Substitutions in a nanobody against a DUF1090 family protein

The target is a DUF1090 family protein from Phyllobacteriaceae, possibly one domain of it, with the sequence: MRQQLARHCAVRGKSALAVILLFAAPGLGFAQDEDRSTLPKDVRAFMERRDECDHFRNEEAYDEARGVEIEKGVAKFCTGTDAELESLRQRHRRDPAVTKALSSYEADIE

The starting nanobody, numbered sequentially along its chain, is: DVQLVESGGGLVQPGGSLRLSCAASESISGILSIAWYRQGPGEQRELVAVIVSDGDTYYADSVKGRFTISRDNAKNMVYLLMSNLRPEDTAVYYCNRLRSGPWGQGTQVTVSS

Predicted complex (target, then binder):
Amino acid sequence: MRQQLARHCAVRGKSALAVILLFAAPGLGFAQDEDRSTLPKDVRAFMERRDECDHFRNEEAYDEARGVEIEKGVAKFCTGTDAELESLRQRHRRDPAVTKALSSYEADIE
Amino acid sequence: DVQLVESGGGLVQPGGSLRLSCAASESISGILSIAWYRQGPGEQRELVAVIVSDGDTYYADSVKGRFTISRDNAKNMVYLLMSNLRPEDTAVYYCNRLRSGPWGQGTQVTVSS
Repeated sequence: MRQQLARHCAVRGKSALAVILLFAAPGLGFAQDEDRSTLPKDVRAFMERRDECDHFRNEEAYDEARGVEIEKGVAKFCTGTDAELESLRQRHRRDPAVTKALSSYEADIE
Repeated sequence: DVQLVESGGGLVQPGGSLRLSCAASESISGILSIAWYRQGPGEQRELVAVIVSDGDTYYADSVKGRFTISRDNAKNMVYLLMSNLRPEDTAVYYCNRLRSGPWGQGTQVTVSS
């Protein structure tokens, strides 16, 4: 996880922005701090679950017990994610904010 | 290498039931997660159900409440009981370790409209 520092420039969900006014424009692309509250409920729920899926499926286990927890996390959070992503992209295909929000998720990961 | 072989597919009417079987060539007691996938004509393969060695199960939304996955470690079997079948459940069904390849031949399920 990156710490926020000097390049920044977007806005919004977190209200600690005083220093940022010294820089031009919002540094959009700050990881998972983006404000999702204006996205539809179905999209927000998907993103929350898929972020957990991506966390577990991309983690390497540091020991055997963690490997078990990773596989359980993948089973719990990733099951069905490919079909849901496709469904949401189709359902909201005319919403530019949703299209952009979903653009970073990899298809066909199951 | 554990080989997993699917069977039990067939032709059923909408609303019918079918139980698929997944037979392992070796013990499955050490395999943490086994899953059923399906692939309809011209579609991408989709994960439909997962069973973990501790008994936890997870389902895709499209099959929740209609499909039940189970495992019998003593018989080296995993099952998928499919109820209230719909034409959109028509696919080749595969069992495999979660997020693993390669794939077997699968077993065809056809739900006639």

All the structures and changes in binding described here come from computation, not from measurement.

The first mutant has asparagine in place of Tyr58, in the nanobody's CDR2. Predicted affinity falls relative to the starting design, which remains the baseline. The tyrosine lies against target Ala75, Lys76 and Thr79, whereas the mutant cannot be placed on the target with confidence. A small, polar amide probably cannot cover the surface that the ring covers.

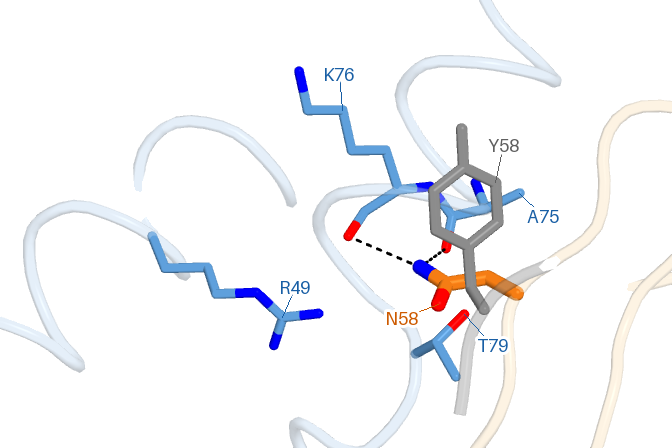
Asparagine in place of Tyr58, near target Ala75, Lys76 and Thr79, with the old side chain gray, the new one orange and the target's residues blue. Each close-up shows one of several predicted models, with close polar atoms joined by dashes; the discussion ignores those that don't recur across predictions.

With isoleucine in place of Leu98, in CDR3, predicted affinity falls. The leucine touches target Ala75, and the mutant has no reliable binding pose. The two residues are equally large and both hydrophobic, but isoleucine branches closer to the backbone, so shape seems to matter here.

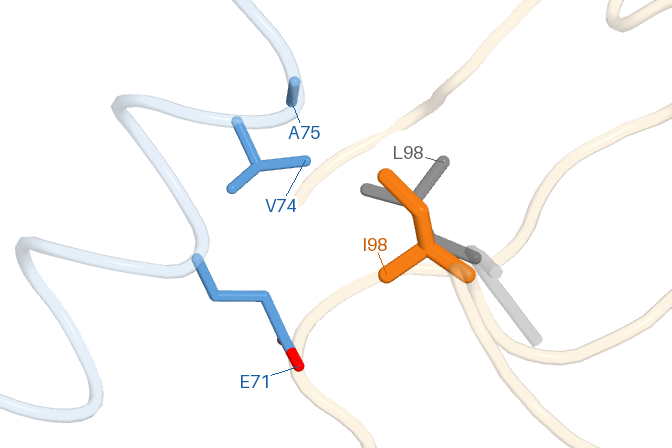
Isoleucine in place of Leu98, with target Glu71, Val74 and Ala75.

Glycine in place of Ser100, also in CDR3, raises predicted affinity, and this mutant becomes the baseline. Neither residue makes a lasting contact with the target, but contacts change elsewhere. The nanobody's Leu32 trades target Val68 for Gly67, its Leu47 gains a backbone hydrogen bond to Glu110, and its Asp56 comes against Lys72, while its Val50 and Tyr58 leave Thr79. Glycine's freer backbone may let the loop settle differently, though the contacts alone do not establish the cause.

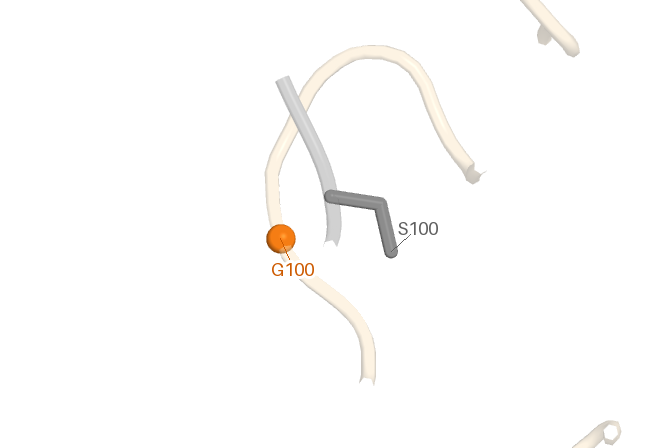
Glycine in place of Ser100, with no target residue close enough to be drawn.

Next comes valine in place of Tyr58, and predicted affinity drops. In the new baseline the ring spans target Lys72, Ala75 and Lys76. Valine keeps Ala75 and touches Thr79, but misses both lysines. Lysine has a long hydrocarbon stem that can lie against an aromatic ring, and valine is probably too short to offer the same support.

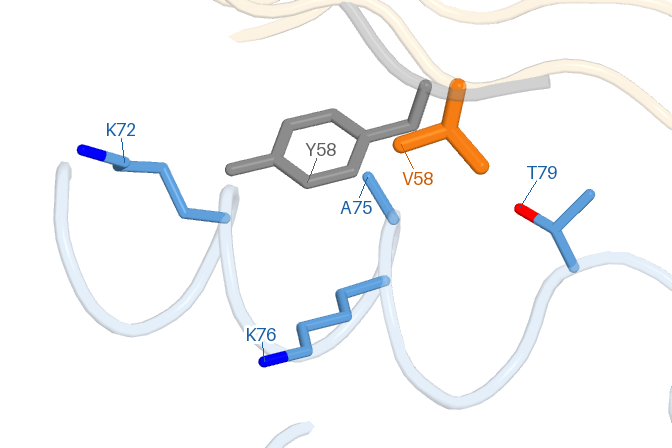
Valine in place of Tyr58, with target Lys72, Ala75, Lys76 and Thr79.

Putting asparagine in place of Asp54, in CDR2, lowers predicted affinity. The aspartate forms a salt bridge with target Lys72. Asparagine only grazes that lysine, and the nanobody's Asp56 loses contact with it as well. Because the substitution keeps nearly the same shape while removing the charge, it suggests that the charge is what counts.

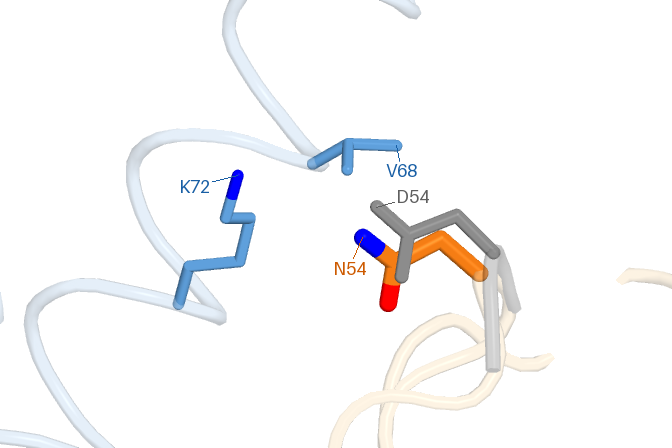
Asparagine in place of Asp54, with target Val68 and Lys72.

For glutamate in place of Tyr58, predicted affinity falls. Glutamate still touches target Ala75 and Lys76, but it loses Lys72 and forms no salt bridge with either lysine. Elsewhere, the nanobody's Asp54 packs more closely with Lys72 while its Asp56 lets go, and two hydrogen bonds disappear, from its Gln44 to target Asp108 and from its Leu47 to Glu110. Even beside two lysines, a negative charge appears to be a poor exchange for a broad ring.

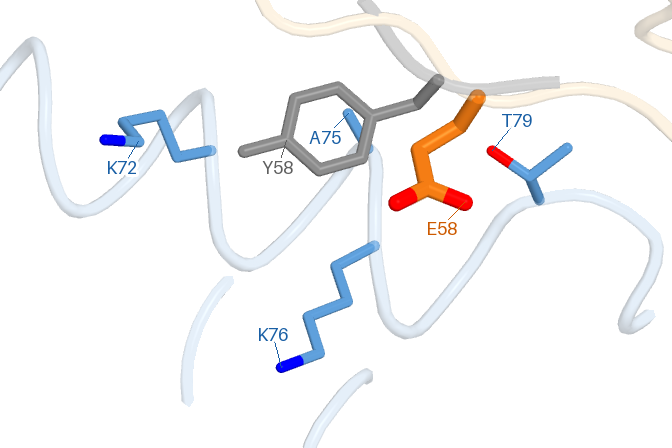
Glutamate in place of Tyr58, with target Lys72, Ala75, Lys76 and Thr79.

Threonine in place of Leu98 brings a large fall in predicted affinity. The baseline's leucine rests against Glu71, Val74 and Ala75 on a target helix, while the mutant's position on the target is uncertain. Threonine is shorter and more polar and, like isoleucine, branches at its first side-chain carbon. Any of these features could spoil the fit to this largely nonpolar patch.

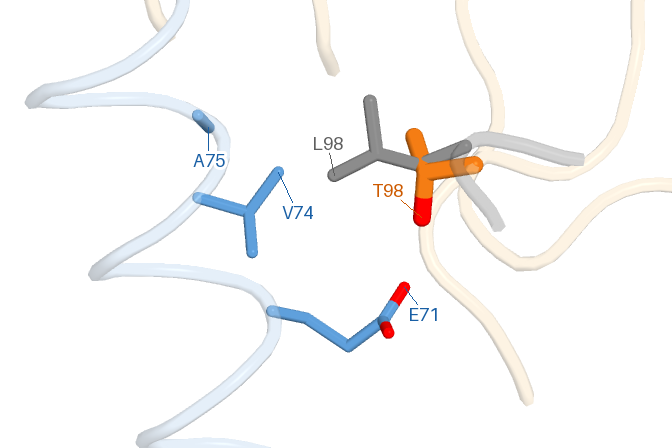
Threonine in place of Leu98, laid onto the baseline's pose, with target Glu71, Val74 and Ala75.

When tyrosine stands in place of Arg99, in CDR3, predicted affinity falls steeply. The arginine hydrogen-bonds to the backbone of target Arg57 and Glu59, and it both lies against Glu71 and forms a salt bridge with it. No dependable pose emerges for the mutant. Tyrosine has no positive charge and only one hydroxyl, so it is unlikely to reproduce the bonds made by arginine's guanidinium tip.

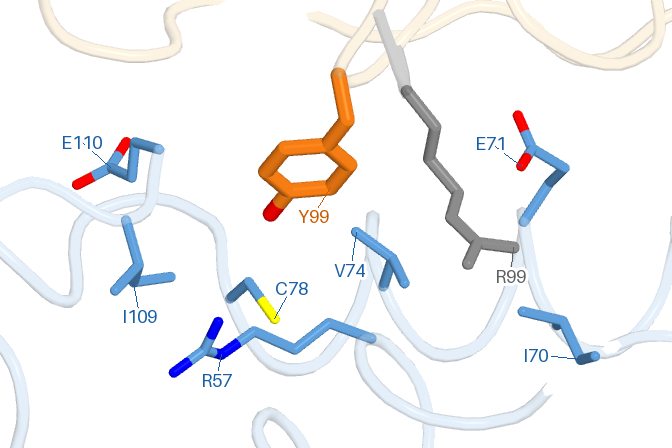
Tyrosine in place of Arg99, laid onto the baseline's pose, with target residues including Arg57, Ile70, Glu71 and Val74.

Predicted affinity drops sharply with valine in place of Leu98. Where leucine meets target Glu71, Val74 and Ala75, valine yields no trustworthy arrangement of the complex. Valine is nonpolar, so threonine's hydroxyl is unlikely to be the whole explanation for the earlier loss. All three replacements branch near the backbone, and the two shorter ones cost more, which suggests that both leucine's shape and its reach matter.

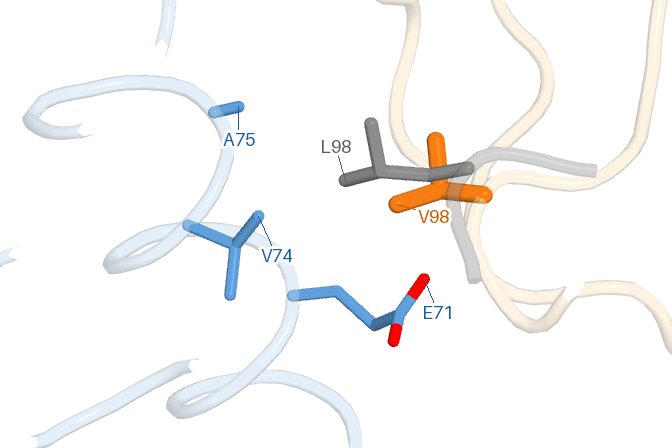
Valine in place of Leu98, laid onto the baseline's pose, with target Glu71, Val74 and Ala75.

A mutant with histidine in place of Asp54 shows a large fall in predicted affinity. Histidine cannot form the aspartate's salt bridge to target Lys72, and the complex is no longer modelled with confidence. Like asparagine, it removes the negative charge, but it also adds a bulky ring, which may explain the greater cost.

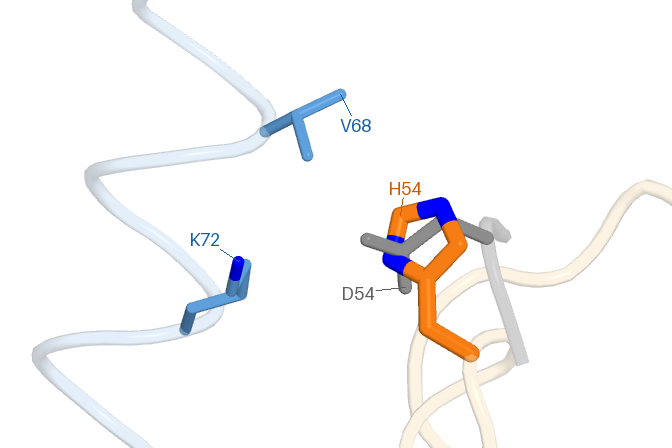
Histidine in place of Asp54, with target Val68 and Lys72.

Glycine in place of Tyr58 sends predicted affinity far down. No side chain remains to cover target Lys72, Ala75 and Lys76, and the mutant finds no convincing pose. Glycine may also loosen the nanobody's backbone here. Together with asparagine, valine and glutamate, it points to a need for a large, flat side chain at this position.

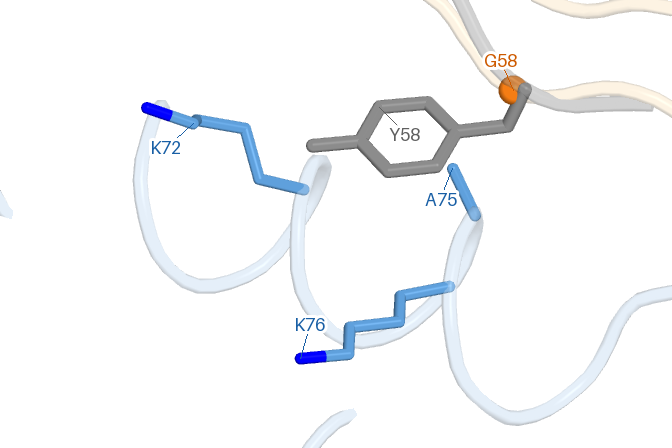
Glycine in place of Tyr58, with target Lys72, Ala75 and Lys76.

With aspartate in place of Ser33, in CDR1, predicted affinity falls a long way. The serine sits against target Glu71 and hydrogen-bonds to it, while the mutant has no well-defined placement. Aspartate would put a larger, negatively charged group beside a residue that is already negative, so repulsion and crowding are both plausible causes.

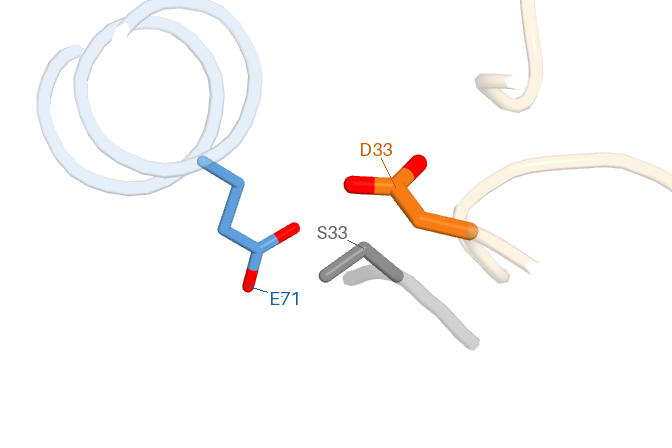
Aspartate in place of Ser33, with target Glu71.

Isoleucine in place of Val52, in CDR2, raises predicted affinity and is carried into the baseline alongside Gly100. Valine touches only target Lys72, whereas isoleucine keeps that contact and also reaches Glu71. Both target residues are charged at their tips but have hydrocarbon stems, and the extra carbon probably fills space against them.

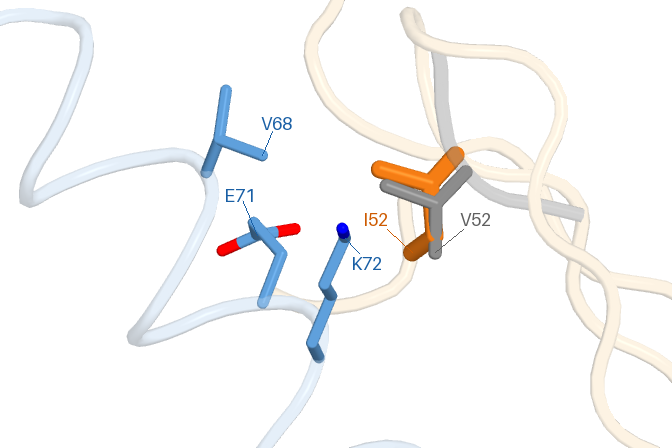
Isoleucine in place of Val52, with target Val68, Glu71 and Lys72.

For alanine in place of Ser33, predicted affinity rises, and the baseline now carries Ala33, Ile52 and Gly100. Alanine stays against target Glu71 but gives up the serine's hydrogen bond. The contacts do not explain the gain. One possibility is that the bond does not repay the cost of taking a hydroxyl out of water. With the aspartate result, this suggests a position suited to something small and uncharged.

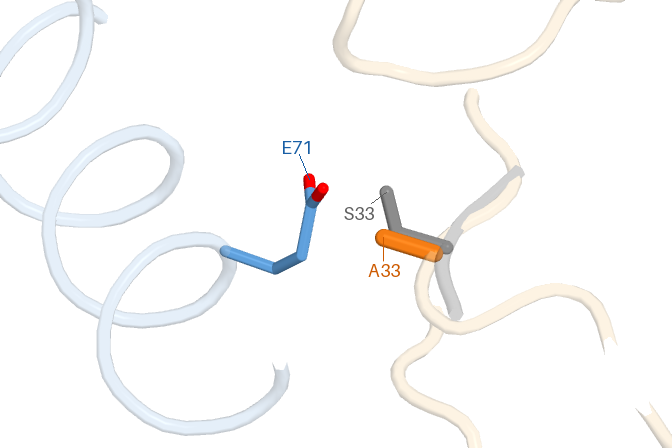
Alanine in place of Ser33, with target Glu71.

Serine in place of Ile52 causes a steep fall in predicted affinity. Isoleucine's packing against target Glu71 and Lys72 gives way to a complex with no reliable pose. The order at this position, isoleucine above valine and serine far below isoleucine, suggests that nonpolar bulk is what helps, even though the neighboring target residues are charged.

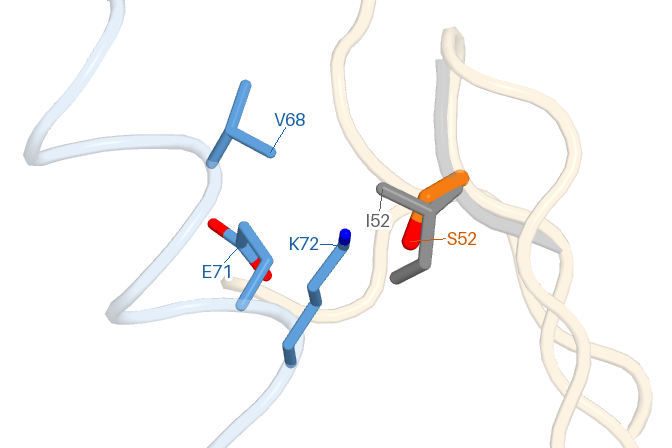
Serine in place of Ile52, laid onto the baseline's pose, with target Val68, Glu71 and Lys72.

With lysine in place of Arg99, predicted affinity falls sharply. In the current baseline, arginine hydrogen-bonds to the backbone of target Arg57 and Glu59 and lies along Ile70 and Glu71. Lysine keeps only the Glu71 contact, and the nanobody shifts. Its Leu32 leaves target Gly67, its Ile52 leaves Glu71, and its Leu47 loses the hydrogen bond to Glu110. Its Val50 and Tyr58 return to Thr79, and its Asp61 comes close to the like charge of target Glu84. Positive charge alone seems insufficient, probably because lysine's single amino group cannot match arginine's spread of hydrogen-bond donors.

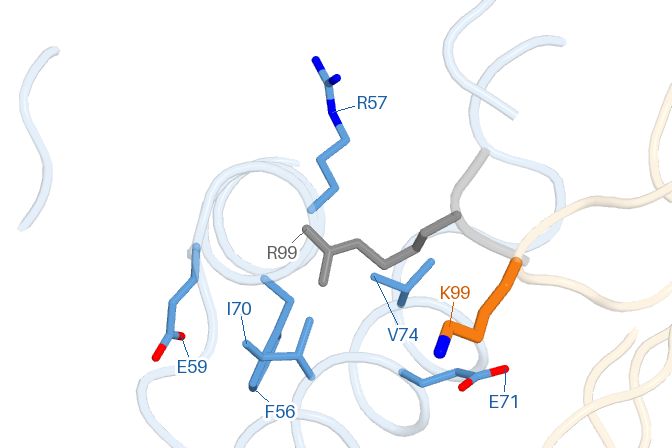
Lysine in place of Arg99, with target residues including Arg57, Glu59, Ile70 and Glu71.

Asparagine in place of Arg99 lowers predicted affinity greatly and leaves the pose unresolved. Its amide can donate hydrogen bonds, but the side chain is much shorter. It probably cannot reach the backbone of target Arg57 and Glu59 or lie along Ile70 and Glu71 as arginine does.

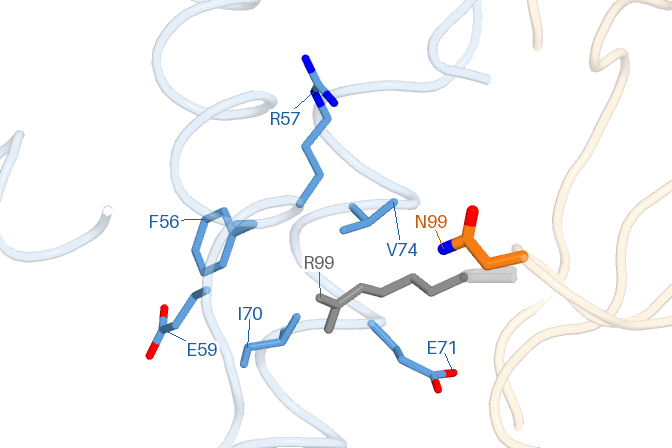
Asparagine in place of Arg99, with target residues including Arg57, Glu59, Ile70 and Glu71.

Predicted affinity falls heavily for phenylalanine in place of Arg99, and no credible pose is found. The ring might in principle rest against target Ile70, but it has no donors for the backbone of Arg57 and Glu59. Taken with tyrosine, lysine and asparagine, this suggests that the site needs arginine's combination of length and a tip able to make several hydrogen bonds.

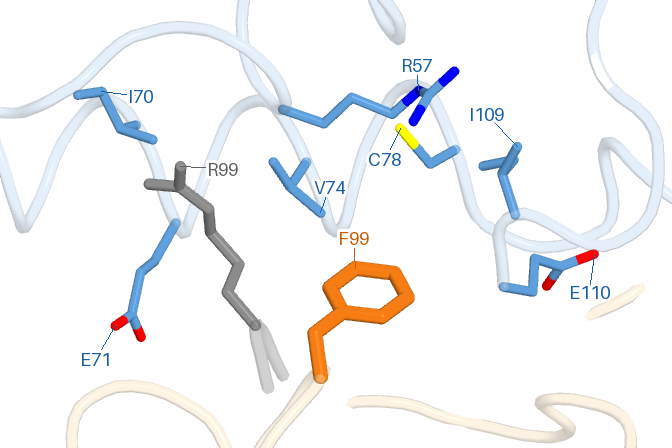
Phenylalanine in place of Arg99, with target residues including Arg57, Ile70, Glu71 and Val74.

The best design overall has alanine in place of Ser33, isoleucine in place of Val52 and glycine in place of Ser100. Its predicted affinity is far higher than that of the starting nanobody, and its modelled interface is moderately confident. Its sequence is: DVQLVESGGGLVQPGGSLRLSCAASESISGILAIAWYRQGPGEQRELVAVIISDGDTYYADSVKGRFTISRDNAKNMVYLLMSNLRPEDTAVYYCNRLRGGPWGQGTQVTVSS

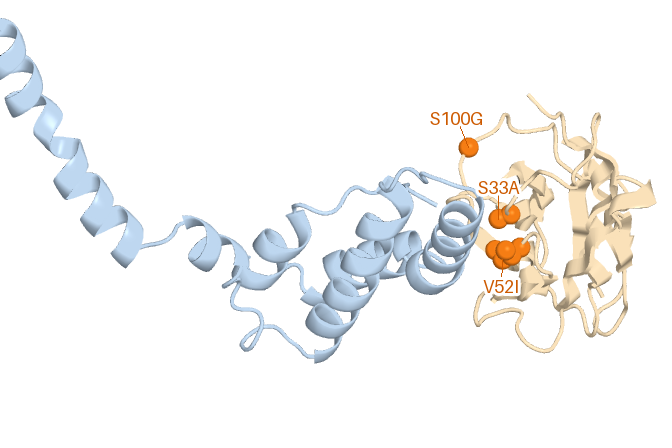
The whole final complex, with the target pale blue, the nanobody pale orange and the side chains that differ from the start as orange spheres.

The predictions favor a binder that covers the target's helical surface around Glu71, Lys72, Val74, Ala75 and Lys76 and anchors to the backbone of Arg57 and Glu59. On the nanobody, they favor arginine at 99 for that anchor, leucine at 98 against Glu71, Val74 and Ala75, and tyrosine at 58 across Ala75 and the two lysines. Target Lys72 is best met by a negative charge at 54, joined in the final model by a salt bridge from the nanobody's Asp56, and by the nonpolar bulk of isoleucine at 52. A small nonpolar residue suits position 33 beside target Glu71, and glycine is favored at 100, away from direct contact.

The predictions argue against a negative charge at 33, a neutral residue at 54, a small polar residue at 52, a side chain branched near the backbone at 98, and a smaller, nonaromatic one at 58. At 99 they disfavor every replacement tried, including lysine, which keeps the charge but loses the hydrogen bonds to the target's backbone.